# Substitutions in a minibinder against a Bacillus DUF5082 domain-containing protein

Target sequence: MGIEELNSQKSGLLSSISHQQGQLAELQMKIRRLITAKGKFVNNLEAIKQNQEQFKSLEINESSWKGQRATTFKETYEQQVISNLGRFIGELGRVQEDIDQAIRRLEREIAACESSILSLSRSVSMVDASIQVEVQKAGK

Starting binder sequence: SHPFVIANIAINSTQIIINAKKAEIAAMGDDDPDKKDTEQLVKDLEELRAKDKKQKDPAQAILDEIAGL

Modelled complex:
């Protein structure tokens, strides 16, 4: 294989490496932003959980219609406020699980991109070695 | 299910309870022994409802940011 063909092969490999490096940088930026956003989400969810505990600690006071009215508001409060806040917290917990899965997917994509760059870099080294042999032949 | 619909239901239900308790207060005389406790409950419920509303918006904004990634 002649020097021109080897140089063309090297140029193609370097172009592929450059593309993979761009993809790697994009993935690294995405995972960093996702991890930061997850931290904010977890902190906000903890604040929501603490507020729910404060709701649970409230005592429904009795009025001049004691017993009957307090029982009615207690039932509404427990069924409509406490239970729905608990469901909200549960749904946000499931969203957190989805975020964790997305982070693991990005970690796998990053590893695959790094492996590709390593393999392409080894190919460049092999082509460089072949170019050096052909240069020595031409130099007599 | 959409979690912010669920949160809005709880927030609106809290307001319904607040309004009912305010109506009780309006019917009480100034010397009613339950009046101070009912006023405190309304104050507490209003504060907790406001915290829920305030915390809901950042949670929504964070999820929108994540969806854009």
């Amino acid at each position: 294989m002649g020097i021109e063909e080897l140089n063309s092969q090297k140029s193609g490999l370097l172009s592929s490496i450059s593309h993979q490096q761009g993809q790697l940088a994009e993935l690294q930026m995405k995972i960093r932003r996702l991890i930061t956003a997850k931290g904010k989400f977890v902190n906000n969810l903890e604040a929501i959980k603490q507020n729910q505990e404060q709701f649970k600690s409230l005592e429904i006071n009795e009025s001049s219609w004691k017993g009957q009215r307090a029982t009615t508001f207690k039932e509404t409060y427990e069924q409509q406020v406490i239970s729905n806040l608990g469901r909200f917290i549960g749904e946000l917990g499931r969203v957190q699980e989805d975020i964790d899965q997305a982070i693991r997917r990005l970690e796998r994509e990053i590893a695959a991109c790094e492996s590709s760059i390593l393999s392409l870099s080894r190919s460049v080294s092999m082509v460089d070695a072949s170019i050096q042999v052909e240069v020595q032949k031409a130099g007599k | 299910s959409h979690p912010f619909v669920i949160a809005n239901i709880a927030i609106n239900s809290t307001q319904i309870i607040i309004n009912a308790k305010k109506a009780e207060i309006a019917a009480m005389g100034d010397d009613d022994p339950d009046k101070k406790d009912t006023e405190q409950l309304v104050k507490d419920l209003e504060e907790l409802r406001a915290k829920d509303k305030k915390q809901k918006d950042p949670a929504q904004a964070i999820l929108d940011e994540i969806a854009g990634l």

The site on the DUF5082 protein was a long, mostly helical surface with a loop at one end. The 69-residue binder lay along it with two helices. Helix 1 ran from target E91 and F88 toward F73, and helix 2 returned past target L58, F55 and F41 to L34.

All structures and binding outcomes described here were predicted by computation, and none was measured. Each design was made from the best one so far, called the parent, and compared with it.

## The middle of the interface

Q55L, in binder helix 2, was predicted to make the binder bind better. Like the glutamine, the leucine lay against target A47 and I48, and a nonpolar side chain probably suited that nonpolar pair. Binder K51 lost its hydrogen bond to target Q54, and binder D52 its contact with target F55, but the design became the parent.

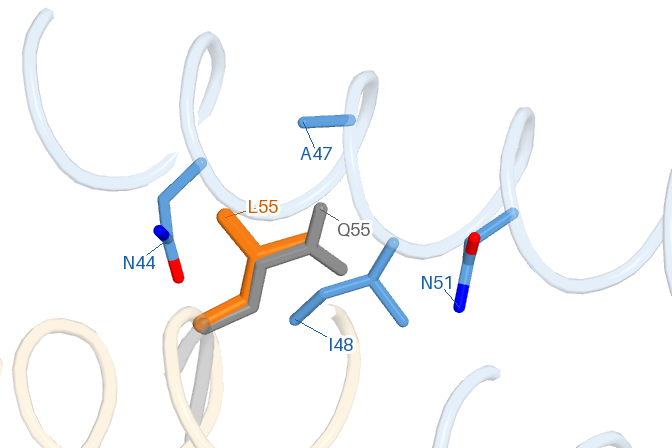
Q55L, with the old side chain in gray, the new one in orange and target N44, A47, I48 and N51 in blue. Here and below, any dashes link polar atoms that lie close in one sampled model; the text follows the consensus of the predictions, so the two can differ.

The mutant combining S13V in helix 1 with L55K and P58R in helix 2 was expected to bind more avidly than the parent. Binder V13 kept the serine's contact with target Q80 and added V81. Binder K55 still lay against target A47 and I48, presumably through its aliphatic stem, and added a backbone hydrogen bond to N44. Binder R58 rested on target N44, which the proline had only grazed. Several contacts elsewhere were rearranged. No single substitution could be credited, and all three were carried forward.

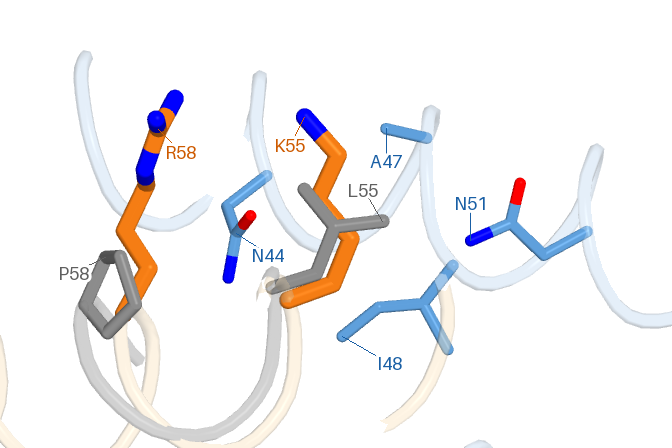
L55K and P58R beside target N44, A47, I48 and N51.

For L48W, in helix 2, the prediction was greatly reduced binding. The leucine had nestled among target Q54, F55 and L58, whereas the tryptophan variant could not be placed reliably on the target. The indole ring was probably too large for this space, and the parent was kept.

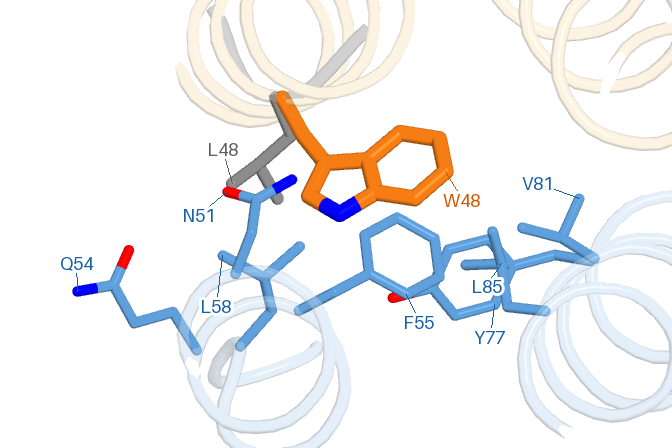
L48W amid target residues including Q54, F55, L58 and Y77.

When introduced into helix 1, A7Q severely impaired modelled binding. Both side chains touched target F88, but with glutamine present, binder I6 lost its contact with that ring and binder L41 lost target L58. The longer, polar side chain may have crowded a close approach between helices. Alanine was retained.

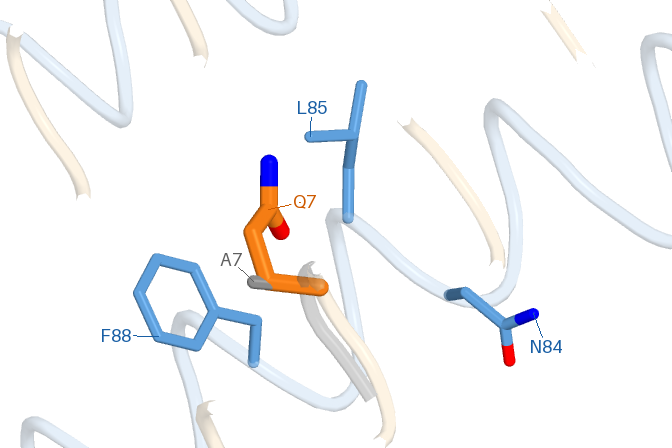
A7Q beside target N84, L85 and F88.

## The two ends of helix 2

E65N, near the binder's C terminus, was predicted to make binding much worse. The glutamate had formed a salt bridge with target K40, and the variant had no dependable bound arrangement. Asparagine is shorter and uncharged, so loss of the charge pairing was a plausible cause. The substitution was dropped.

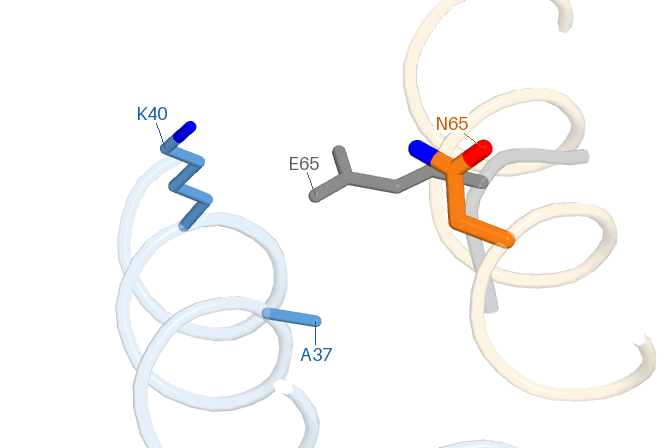
E65N beside target A37 and K40.

The I62E mutant, altered one turn earlier in the helix, was expected to bind far less avidly than the parent. The isoleucine had lain against target K40 and F41, while the glutamate variant yielded no reliable complex. Despite the nearby lysine, placing a carboxylate against the phenylalanine probably cost more than any charge attraction returned. Isoleucine stayed.

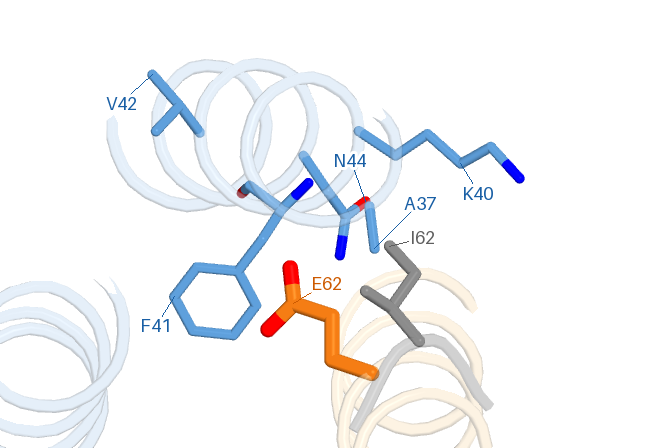
I62E, overlaid on the parent's pose, near target A37, K40, F41 and N44.

For L41A, toward the other end of helix 2, the computed result was a large reduction in binding. The leucine had reached target L58, S64 and W65, and with alanine the binder's placement became uncertain. A methyl group was probably too small to span these residues, and the change was discarded.

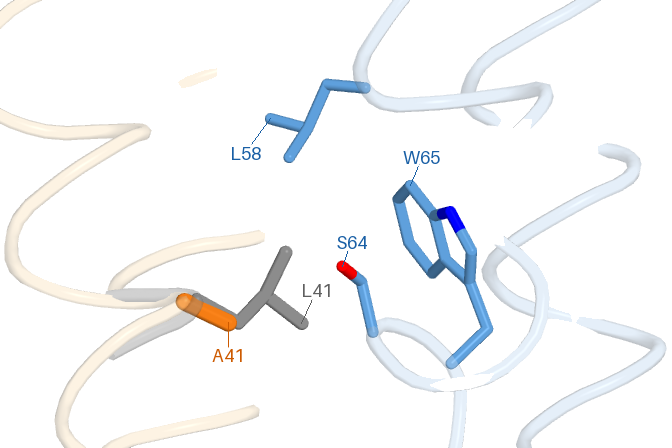
L41A, overlaid on the parent's pose, with target L58, S64 and W65.

Introduced near the binder's C terminus, L63I strongly impaired predicted binding. Both isomers contacted target F41 and V95. Elsewhere, binder D52 and R58 lost target F55 and N44, respectively, while binder D37 gained a hydrogen bond to target S63. Branching closer to the backbone may have disturbed the helix's fit, but the local contacts did not explain so large an effect. Leucine was kept.

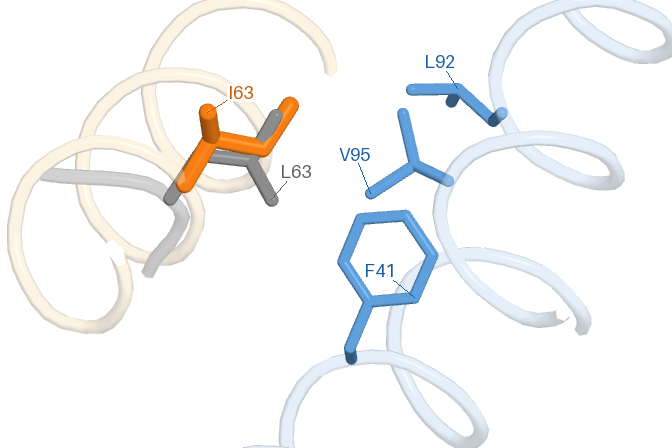
L63I beside target F41, L92 and V95.

L69P, at the binder's last residue just beyond helix 2, made modelled binding much worse. The leucine had covered target R33 and L34, and no trustworthy pose emerged with proline. Its short ring and constrained backbone may have prevented the same packing. The parent was unchanged.

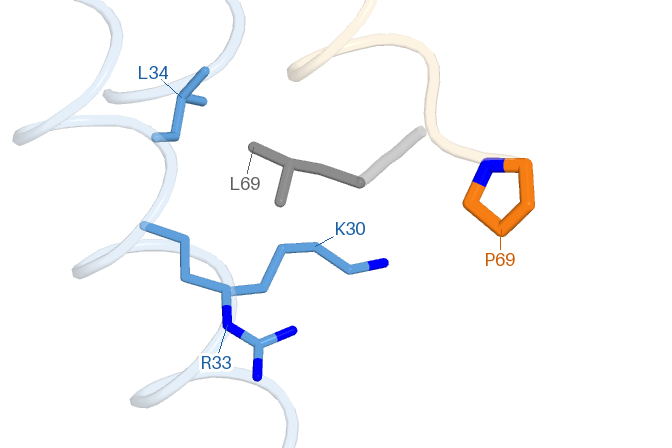
L69P, overlaid on the parent's pose, with target K30, R33 and L34.

The L41F mutant was expected to bind about as the parent did. Phenylalanine met the same target residues as leucine: L58, S64 and W65. Taken with the alanine result, this suggested that the position needed hydrophobic bulk but accepted more than one shape. Leucine remained.

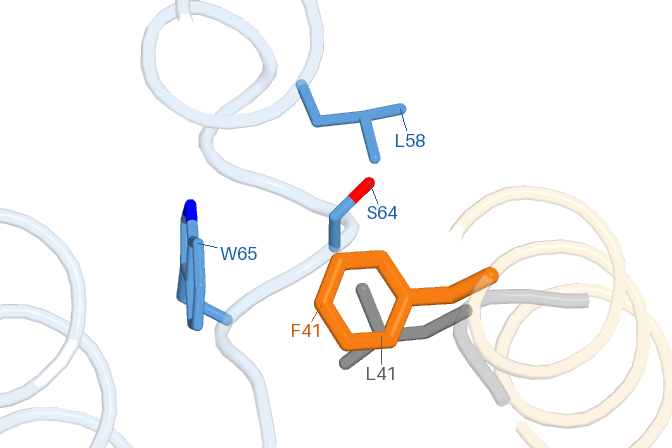
L41F beside target L58, S64 and W65.

For D34N, early in helix 2, the prediction was essentially unchanged binding. The aspartate had contacted target K66, whereas the asparagine only brushed target S63. The original contact apparently contributed little, despite the opposite charges, and the substitution was not adopted.

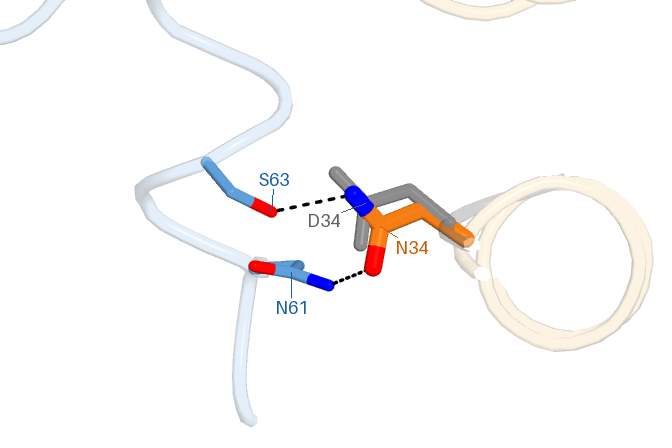
D34N near target N61 and S63, with the parent overlaid on the variant's pose.

## Around the target helix bearing L85 and R87

When placed at the start of binder helix 1, H2Y had no appreciable effect on predicted binding. The histidine had scarcely reached target E91, while the tyrosine lay against it and hydrogen-bonded to target R87. Binder L41 and D52, however, lost target L58 and F55, respectively, which may have offset the gain. Histidine was retained.

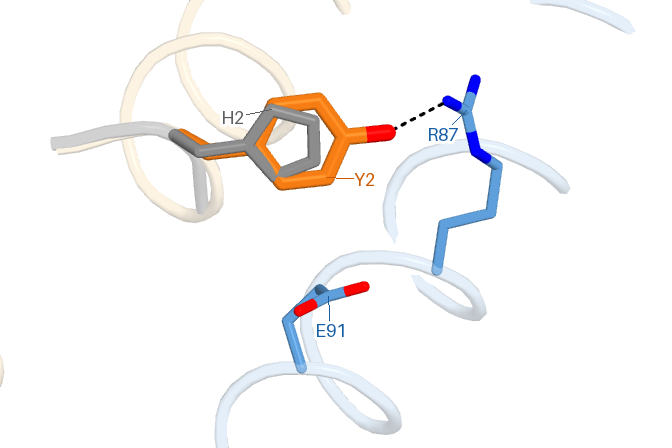
H2Y beside target R87 and E91.

D52L, in the middle of helix 2, was predicted to make binding better. The aspartate had touched target F55. Leucine kept that contact, reached target L85 and made a backbone hydrogen bond to target N51. Exchanging a charge for a nonpolar side chain probably suited this hydrophobic patch. Farther away, binder K21 and T38 gained hydrogen bonds to target N61, while binder A10, I17 and L41 lost target L85, F73 and S64, respectively. This design became the parent.

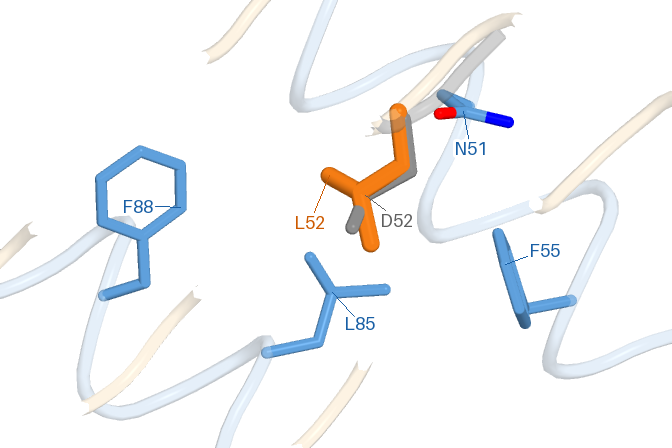
D52L beside target N51, F55, L85 and F88.

## The target loop and the helix that follows it

The E24V mutant, altered late in helix 1, was expected to bind far less avidly than the parent. The glutamate had lain against target S63 and W65, but the valine made no lasting contact. The binder shifted, and its K21 and T38 lost their hydrogen bonds to target N61. Glutamate's reach may have helped seat this end against the loop, and it was kept.

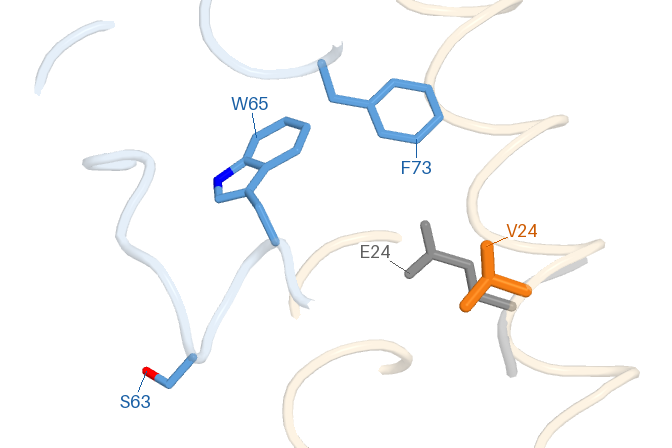
E24V with target S63, W65 and F73.

For T38Y, in helix 2, computed binding was about the same. The threonine's hydrogen bond to target N61 gave way to tyrosine contact with target E62 and a hydrogen bond to the backbone of S63. Binder K21 also lost one of its bonds to target N61. One set of loop contacts seemed to replace another, and threonine stayed.

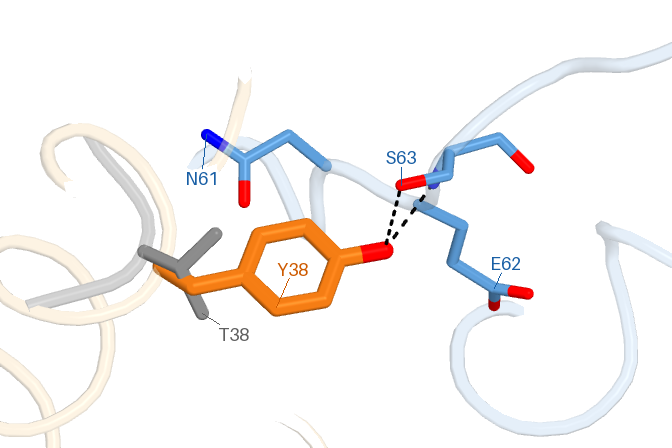
T38Y beside target N61, E62 and S63.

When introduced into helix 1, V13T left predicted binding largely unaffected. Threonine resembles valine in shape and kept the contacts with target Q80 and V81, although binder K21 lost one hydrogen bond to target N61. The position appeared to tolerate a hydroxyl group. Valine was retained.

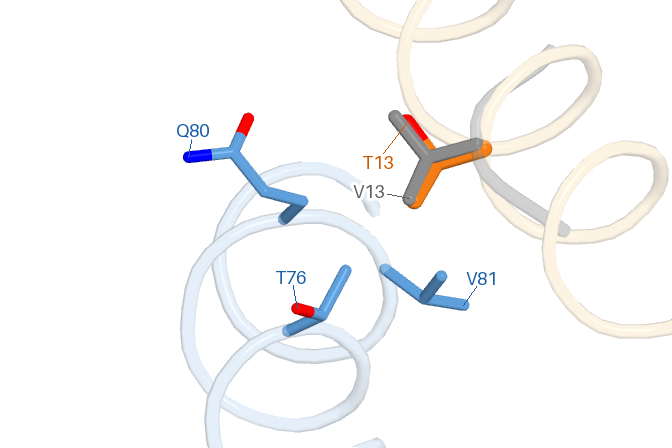
V13T beside target T76, Q80 and V81.

## The whole interface

The best design was the one produced by D52L. It differed from the starting binder by S13V, D52L, Q55K and P58R, was predicted to bind far better, and had a confidently modelled interface.

Final binder sequence: SHPFVIANIAINVTQIIINAKKAEIAAMGDDDPDKKDTEQLVKDLEELRAKLKKKKDRAQAILDEIAGL

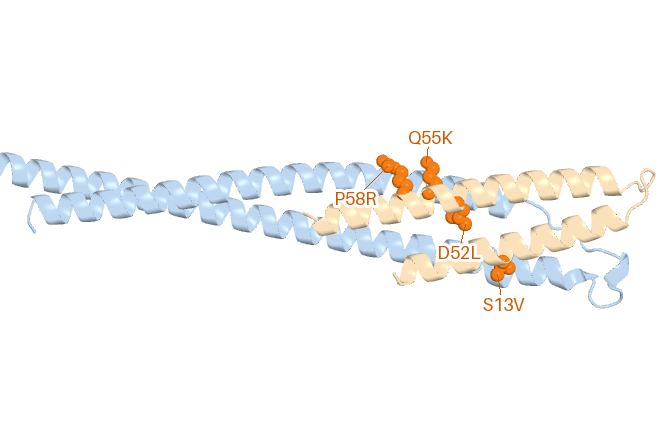
The final complex, with the target in pale blue, the binder in pale orange and the side chains that differ from the start as orange spheres.

The predictions favored a closely fitted hydrophobic stripe along binder helix 2. At its center were leucines at 48 and 52, against the target patch of F55, L58 and L85. One end called for a bulky nonpolar residue at binder position 41, either leucine or phenylalanine. At the other, binder I62, L63 and L69, with the untested I66, covered target F41, V95 and L34. Along helix 1, the small alanine was preferred to glutamine at position 7 beside target F88, and valine or threonine served at 13.

Polar residues bordered this stripe. The models favored glutamate at binder position 65, paired with target K40, and at 24, reaching target S63 and W65. Binder K55 and R58, near target N44, were supported only as a group with V13. The changes to avoid were enlarging binder positions 7 or 48, shortening 24 or 41, charging 62, replacing the acid at 65, and placing isoleucine at 63 or proline at 69. New hydrogen bonds from tyrosines at binder positions 2 and 38 brought no predicted gain.